Editing a minibinder against a C-type lectin domain protein from Allacma fusca

Target sequence: MTDRLYKQLEAFAICGSRREDFRLAEIDSPEKILEVREFLLRTEYATAWIAGRTGVCPFRDYVWGEDVQERPMNYTNWRKTPAPGDITDTEWCQAGIIVSDNPPAKWELVHQDSLHHALCELYK

Starting binder: GKSREEIIREMVEEYFEESSESSSSSSSSESEEDRDRRRMLRYLYRIFEENAPYYSRRTRYRILTMMLELLQELQQ

In silico complex, binder last:
Amino acid sequence: MTDRLYKQLEAFAICGSRREDFRLAEIDSPEKILEVREFLLRTEYATAWIAGRTGVCPFRDYVWGEDVQERPMNYTNWRKTPAPGDITDTEWCQAGIIVSDNPPAKWELVHQDSLHHALCELYK
Amino acid sequence: GKSREEIIREMVEEYFEESSESSSSSSSSESEEDRDRRRMLRYLYRIFEENAPYYSRRTRYRILTMMLELLQELQQ
Repeated sequence: MTDRLYKQLEAFAICGSRREDFRLAEIDSPEKILEVREFLLRTEYATAWIAGRTGVCPFRDYVWGEDVQERPMNYTNWRKTPAPGDITDTEWCQAGIIVSDNPPAKWELVHQDSLHHALCELYK
Repeated sequence: GKSREEIIREMVEEYFEESSESSSSSSSSESEEDRDRRRMLRYLYRIFEENAPYYSRRTRYRILTMMLELLQELQQ
């Protein structure tokens, strides 16, 4: 794994290109939080992309993945739950989710073109 | 005329055809950064070709733009 920073779409691509059955991580259960914490501790990264992002605008849905079958998000682990008025509708169309080390493994919504490390996972 | 999508697709195809030749260039190693860029470009091209009719207009635009950016960086 390189120590490089990526835009979110690059993070999707670098994880997806690395190995068969590798992807940008979908943190869809509390059990995965421990893996995220271990990753951030081991790497000393402040932030890393996960596969969560805003869905179809102007709807304020969150989805996993960049593929054609965007999976709806049921589990969330926000540092602070985004509220109406925190960002404009236009910004909702351009946001992705990172995990951070303070507090560890909590989610933040950031612009999809900001630069962060990538958290990959094996999946089936 | 050709659409932007068709132009970008052809540019990427030409890039991989040229880079796949087993030429006399003996071992000049590609940087780690360019290797990653080429892997990302190959991945994006593949998923775009497999799924383009099903992607939203916004997703198609994002993938094509990234493919073009990667290609331009690789050809510097």

The target is a C-type lectin domain-containing protein from Allacma fusca, or possibly one domain of it, and the binder has 76 residues. The site centers on a helical stretch of the target that includes Leu9, Glu10, Ala13 and Ile14. Around it lie Arg4, Lys7, Arg18, the loop from Glu66 to Val68, Cys93 and Gln112. The binder meets this surface with its second helix, its third helix and the loop between them. All structures and outcomes here are computed, and none has been confirmed by experiment. Each variant is made from the running best, initially the starting binder, and compared with it. Edits always refer to the binder.

The first variant is Glu32Met/Glu33Ile/Met40Leu, and the modelled interaction gets much weaker. In the starting binder, Glu32 and Glu33 lie by target Arg4, while Met40 rests against target Tyr6, Glu10, Ala13 and Ile14. The variant cannot be placed reliably on the target. Losing the acids near the arginine could be responsible, as could fitting a branched leucine where flexible methionine lay.

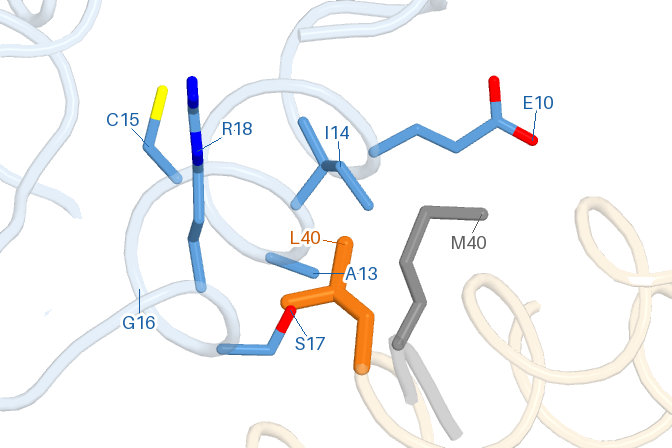
Met40Leu laid onto the earlier design's pose near target Glu10, Ala13 and Ile14, with the old side chain gray, the new one orange and target residues blue. Throughout, dashed lines are the polar contacts of just the one model drawn; the discussion ignores those that don't recur across predictions.

With Arg39Tyr/Arg58Phe/Met66His, predicted affinity is lower. Binder Arg39 only grazes target Ser17, but Arg58 hydrogen bonds to target Gln112 and the backbone of Cys93, and Met66 lies against target Leu9 and Glu10. Phenylalanine cannot make those bonds, and histidine is a more polar neighbor for a leucine. No dependable pose emerges to show which change matters.

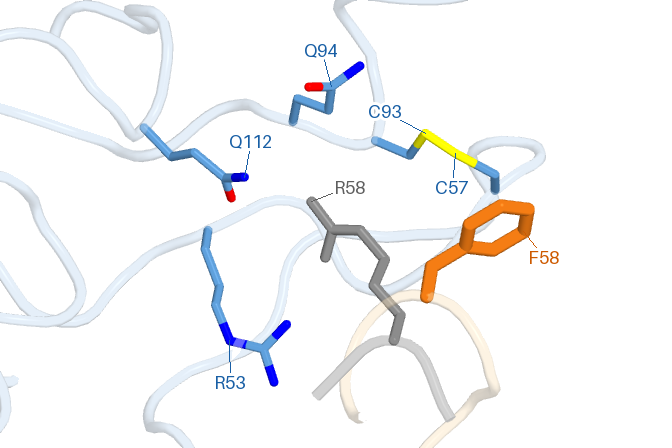
Arg58Phe near target Arg53, Cys93 and Gln112.

Arg62Ser, on its own, is computed to be strongly unfavorable. The arginine reaches from the third helix to touch and hydrogen bond with target Gln112, and with serine the binding arrangement becomes uncertain. Serine may be too small to maintain this edge of the interface.

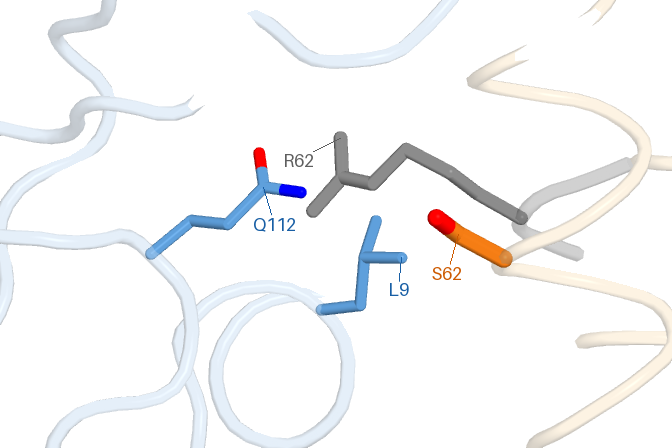
Arg62Ser beside target Leu9 and Gln112.

Glu32Lys/Glu33Lys/Arg39Met weakens the modelled interaction. The two lysines put positive charge where glutamates faced target Arg4, so repulsion is a reasonable guess. The variant has no trustworthy placement, however, and the effect of the methionine near target Ser17 cannot be separated out.

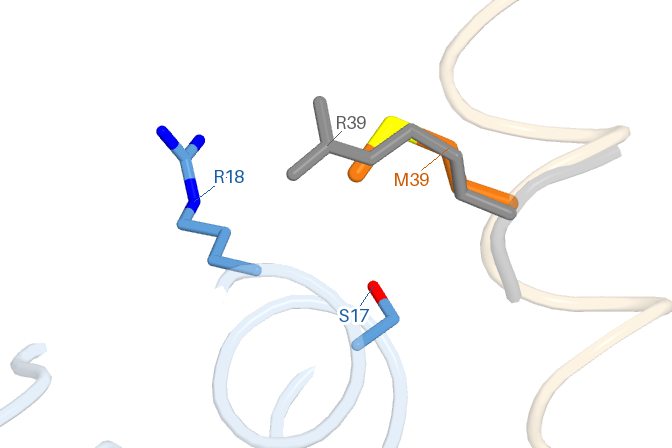
Arg39Met near target Ser17 and Arg18.

For Ser29Leu/Tyr54Arg, predicted affinity is higher, and this becomes the running best. Binder position 29 is in a loop and has no lasting contact with the target in either form. At the end of the second helix, Arg54 lies against target Val68 as the tyrosine did. Its positive charge might suit the acidic target loop around that valine, but the contacts themselves do not explain the gain.

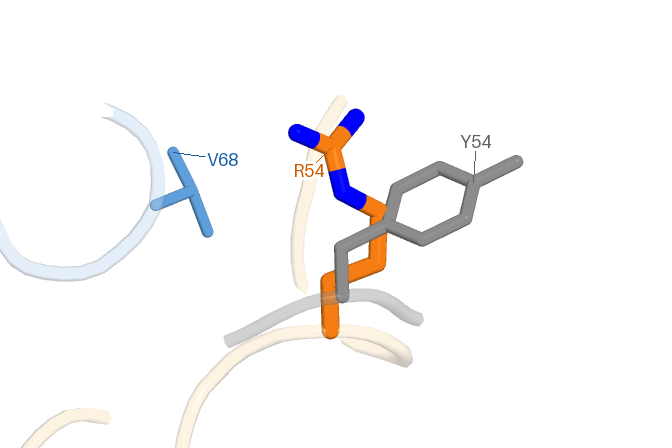
Tyr54Arg beside target Val68.

Next comes Glu32Arg/Asp36Ser/Arg54Asp, which makes the modelled interaction far weaker. Binder Asp36 forms a salt bridge with target Arg4, hydrogen bonds to Tyr6 and touches Ile14. The variant removes that acid, adds a positive charge near target Arg4 and brings a negative one toward the acidic target loop. Any of these could be why it finds no convincing pose.

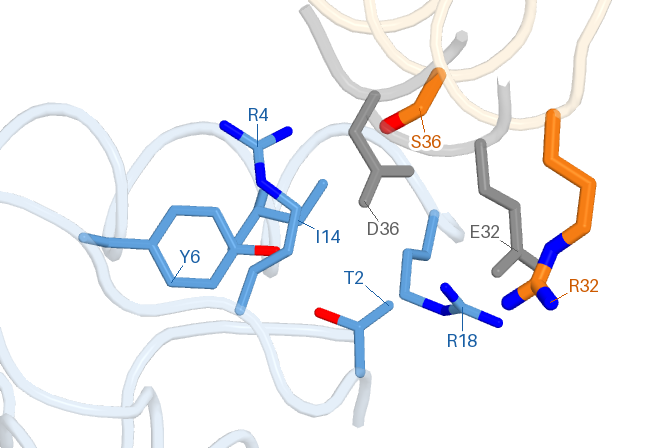
Asp36Ser and Glu32Arg near target Arg4, Tyr6 and Arg18.

Glu32Lys/Ser56Lys/Arg62Lys is computed to be unfavorable. Binder Lys62 hydrogen bonds to target Gln112, and Lys56 gains a salt bridge with target Glu70 and a backbone hydrogen bond to Asp67, though it also approaches the like-charged Arg53. At the other end, Lys32 makes no lasting contact, binder Glu33 loses its contact with target Arg4, Asp36 loses its salt bridge there, and Met40 leaves target Tyr6. The new bonds at one edge apparently fail to make up for the losses at the other.

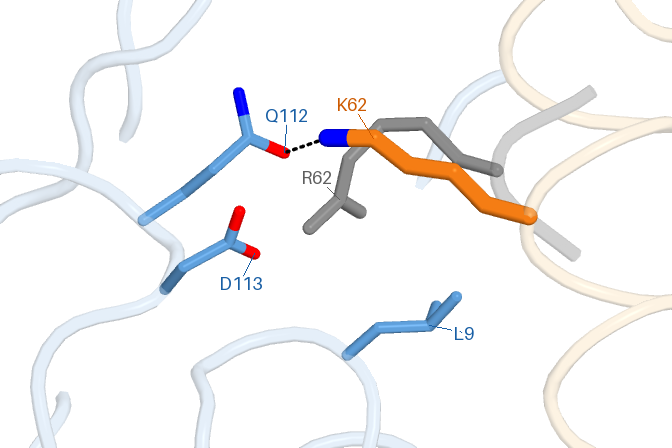
Arg62Lys near target Leu9, Gln112 and Asp113.

With Met66Val alone, the modelled interaction gets stronger, and the edit joins the running best. The methionine spreads across target Lys7, Leu9 and Glu10, whereas valine touches only Leu9. Binder Ile63 now reaches that leucine too. A compact nonpolar side chain probably lets the third helix settle more closely against it.

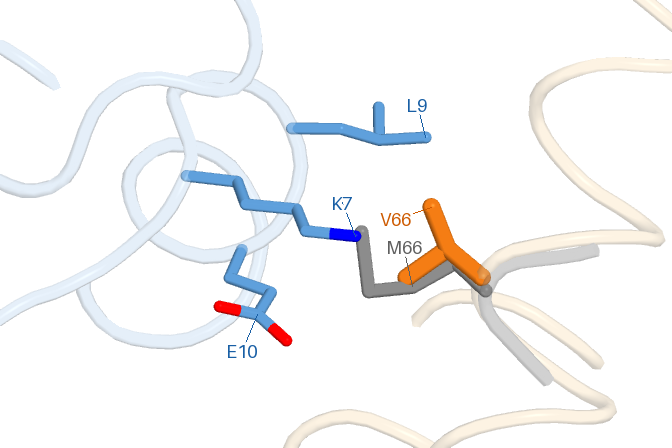
Met66Val beside target Lys7, Leu9 and Glu10.

Predicted affinity is much lower for Tyr55Phe/Ile63Tyr/Val66Tyr. Binder Phe55 stays on target Asp67 and Val68, both new tyrosines touch target Leu9, and Tyr66 also reaches target Lys7, Glu10 and Asp113. However, the hydrogen bonds from binder Thr59 to target Asp67 and from binder Arg62 to target Gln112 disappear. The rings may push the third helix out of position even as they add contacts of their own.

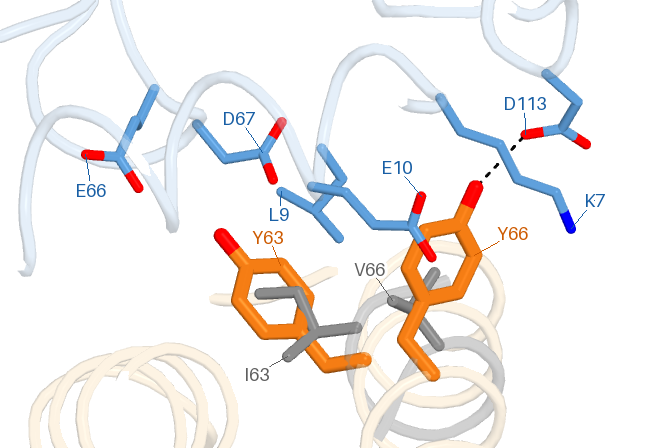
Val66Tyr and Ile63Tyr near target Lys7, Leu9, Glu10 and Asp113.

Arg46Glu/Glu50Lys leaves predicted affinity essentially unchanged, and the running best stands. Neither of these second-helix positions engages the target consistently before or after, and the paired reversals preserve net charge. Binder Arg58 picks up a contact with target Cys93, to no evident benefit.

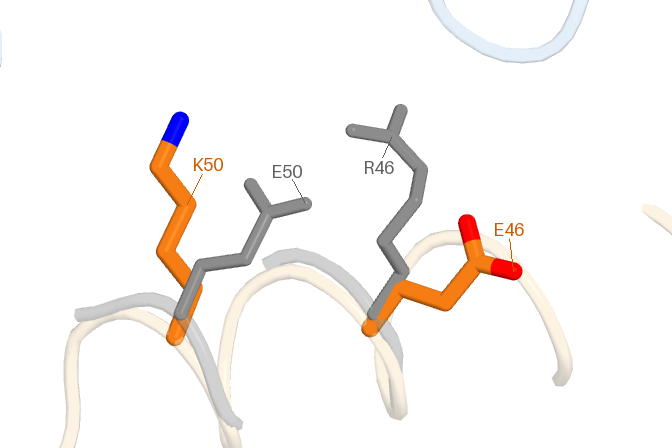
Arg46Glu and Glu50Lys, with no target residue close enough to draw.

Glu33Val/Leu44Lys/Glu69Leu is computed to be highly unfavorable. Binder Glu33 touches target Arg4, Leu44 sits on the nonpolar pair of target Leu9 and Ala13, and Glu69 forms a salt bridge with target Lys7. The variant has no reliable pose. Burying a lysine on a nonpolar patch is likely to be costly, but the loss of either acid may also count.

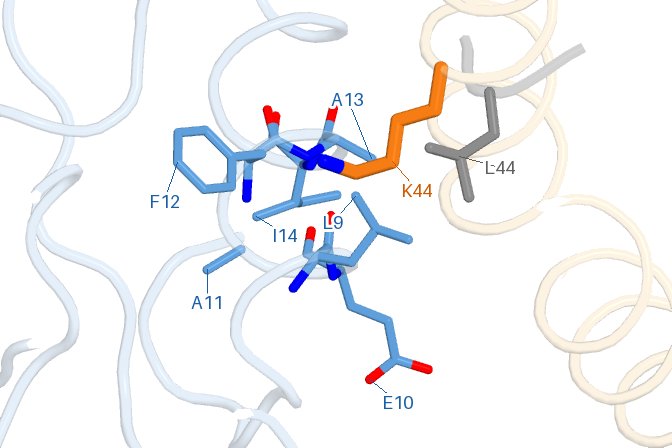
Leu44Lys laid onto the earlier design's pose near target Leu9 and Ala13.

Arg46Glu/Ile63Thr/Gln75Leu raises predicted affinity, and all three edits are carried forward. Only binder position 63 is in steady contact, with threonine lying against target Leu9 as isoleucine did. A smaller side chain may fit better there, but the contacts reveal no clear cause, and the two edits away from the interface could contribute.

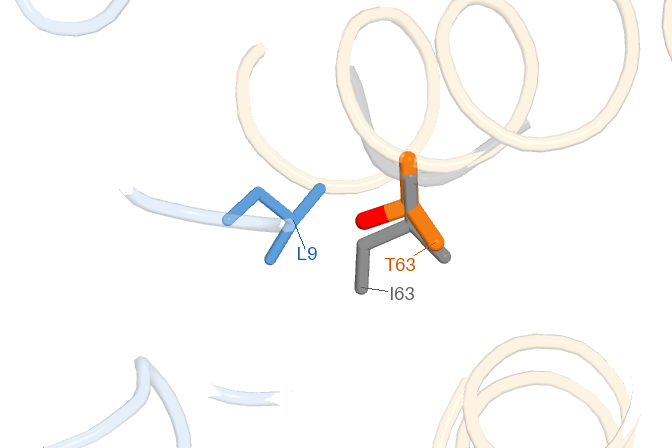
Ile63Thr beside target Leu9.

The single edit Thr59Asn weakens the modelled interaction. Both side chains, near the start of the third helix, touch and hydrogen bond with target Asp67, and binder Arg58 even gains a hydrogen bond to the backbone of target Cys93. The contacts therefore do not account for the loss. Threonine's branched shape may simply fit better.

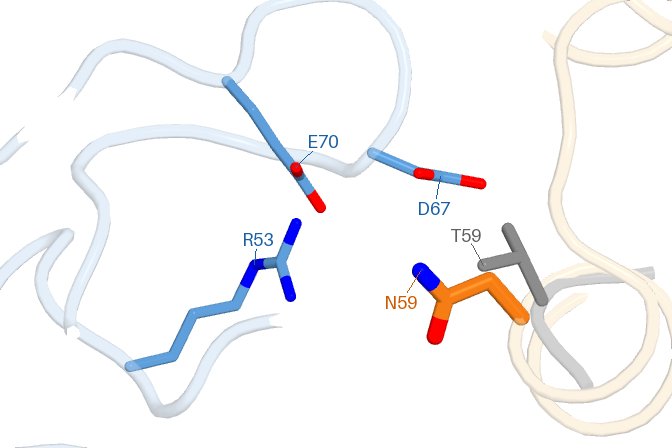
Thr59Asn near target Arg53, Asp67 and Glu70.

Glu10Ser/Arg37Ile/Arg39Glu is computed to be favorable and becomes the running best. Binder position 10, in the first helix, stays clear of the target, while Ile37 just brushes target Arg4. Binder Arg39 had been close to the like-charged target Arg18, and its replacement lightly touches Ser17. Elsewhere, binder Asp36 gains a salt bridge with target Arg18, binder Glu73 gains one with target Arg4, and Met40 also reaches Arg4. Removing positive charge near the target's arginines plausibly helps, though no single edit can take the credit.

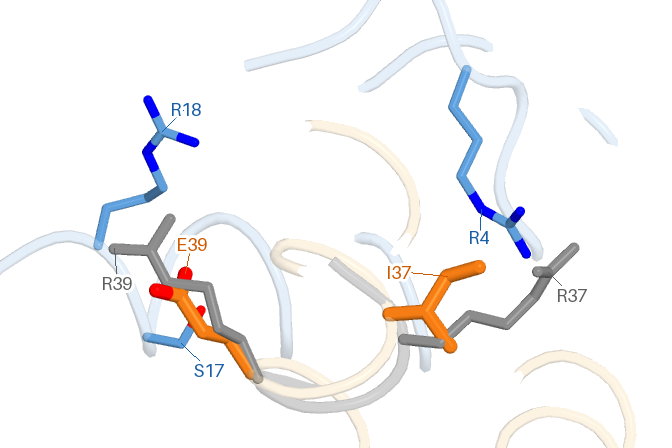
Arg39Glu and Arg37Ile near target Arg4, Ser17 and Arg18.

With Glu33Val/Arg58Tyr, predicted affinity is far lower. In the running best, Glu33 forms a salt bridge with target Arg4 and Arg58 rests on target Cys93. Valine cannot keep the bridge, tyrosine may crowd the cysteine, and the pose becomes uncertain. Both positions have been edited in earlier variants that also lost their pose, so either could be at fault.

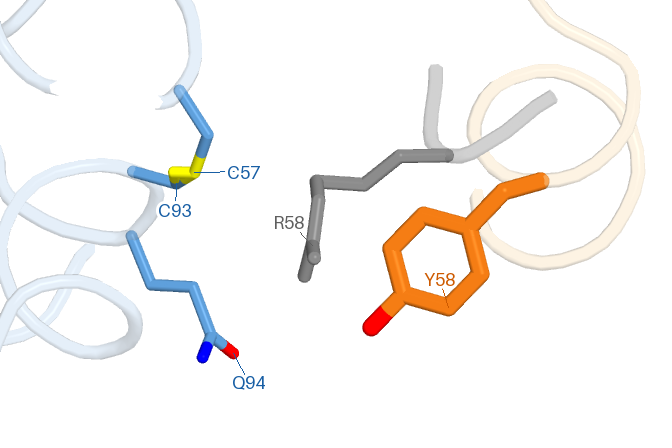
Arg58Tyr laid onto the earlier design's pose near target Cys57, Cys93 and Gln94.

Arg62Asn leaves the modelled interaction about as strong as before and is not kept. The arginine touches target Leu9 and hydrogen bonds to Gln112, while asparagine only skims both. That bond is evidently dispensable here. Serine's large cost may reflect its smaller size, or an earlier binder that depended more on this position.

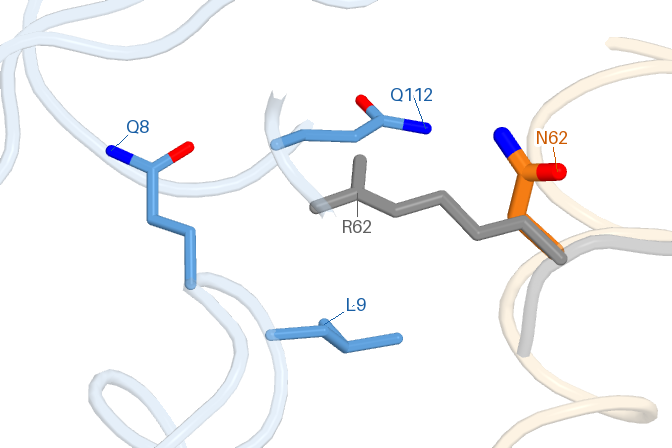
Arg62Asn near target Gln8, Leu9 and Gln112.

Glu14Arg/Ser25Ala/Arg58Ala is computed to be roughly neutral, so the running best stays. Binder positions 14 and 25 lie away from the interface, and Ala58 gives up the arginine's contact with target Cys93. That contact seems to add little, which suggests that the Glu33Val/Arg58Tyr variant suffered from the lost acid or the added ring more than from the missing arginine.

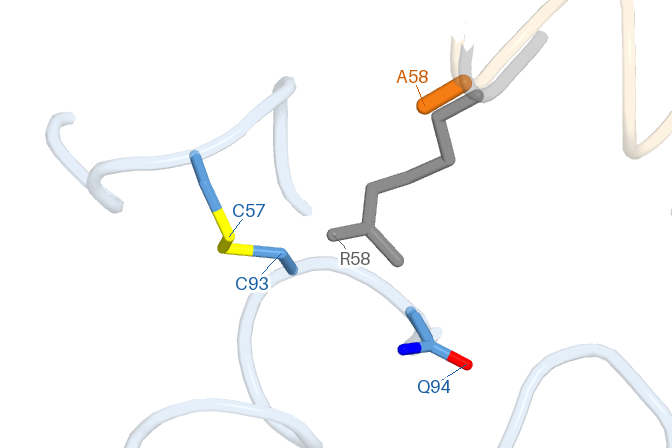
Arg58Ala near target Cys57, Cys93 and Gln94.

The modelled interaction gets much weaker with Thr63Leu/Leu70Lys. Binder Leu63 still touches target Leu9, and Lys70 trades leucine's packing on target Glu10 for a salt bridge. Meanwhile binder Met40 loses target Arg4, Tyr43 loses target Glu66, and Val66 loses target Glu10. Larger side chains may disturb the seating of both helices by more than a salt bridge can repay.

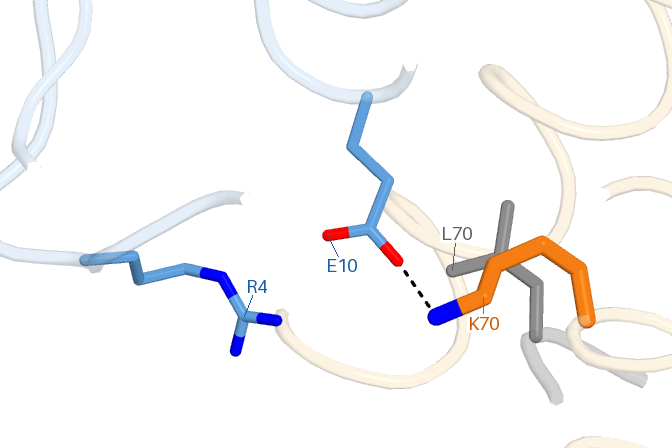
Leu70Lys near target Arg4 and Glu10.

Glu73Gly is computed to be strongly unfavorable. Late in the third helix, the glutamate forms a salt bridge with target Arg4 despite lying near the like-charged target Glu10. With glycine, no reliable pose remains. The lost bridge is a likely cause, although glycine may also loosen the helix.

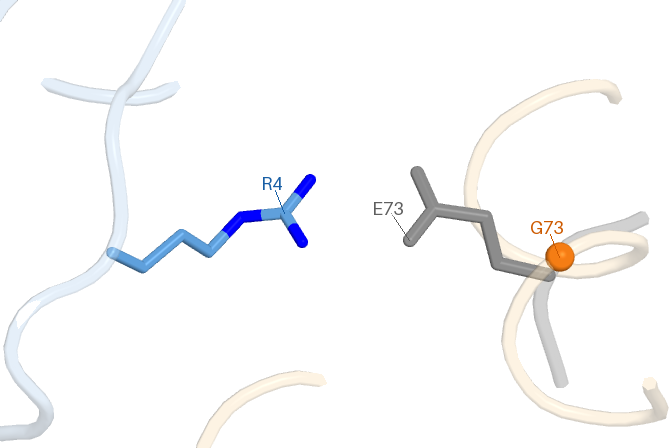
Glu73Gly laid onto the earlier design's pose near target Arg4.

The best design overall carries Glu10Ser/Ser29Leu/Arg37Ile/Arg39Glu/Arg46Glu/Tyr54Arg/Ile63Thr/Met66Val/Gln75Leu. Its predicted affinity is much higher than the starting binder's, and its interface is modelled with confidence.

Final binder: GKSREEIIRSMVEEYFEESSESSSSSSSLESEEDRDIREMLRYLYEIFEENAPRYSRRTRYRTLTVMLELLQELLQ

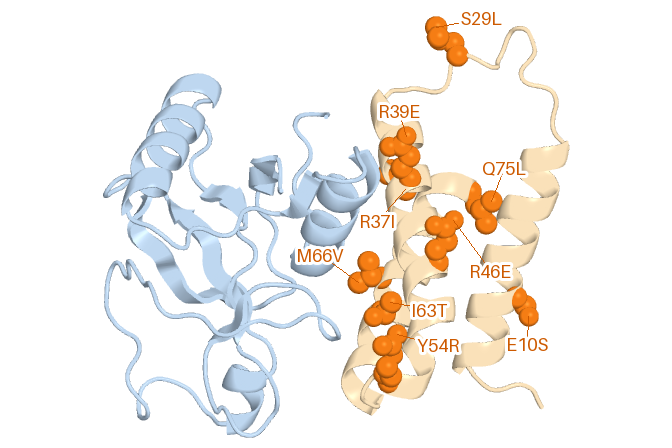
The whole final complex, with the target pale blue, the binder pale orange and side chains that differ from the start as orange spheres.

The predictions favor a binder with a snug, largely nonpolar center. Binder Met40, Tyr43 and Leu44 cover the target surface around Ala13, although none was tested alone. Against target Leu9, compact side chains are preferred, with valine at binder position 66 and, less certainly, threonine at 63. Along the target loop from Glu66 to Val68, the favored design uses Asn51, Arg54, Tyr55 and Thr59, and threonine outperforms asparagine at 59.

The predictions also favor acids facing the target's basic residues: binder Glu33 and Glu73 at target Arg4, Asp36 at Arg18, and Glu69 at Lys7. Of these, only Glu73 was tested alone. The edge by target Cys93 and Gln112 looks more forgiving, accepting alanine at binder position 58 and asparagine at 62, though serine at 62 was costly in the starting binder. Judging mostly from combined edits, the changes to avoid are positive charge near the target's arginines, lysine at binder positions 44 or 70, rings at 58, 63 or 66, and any new bond that comes at the expense of the existing fit.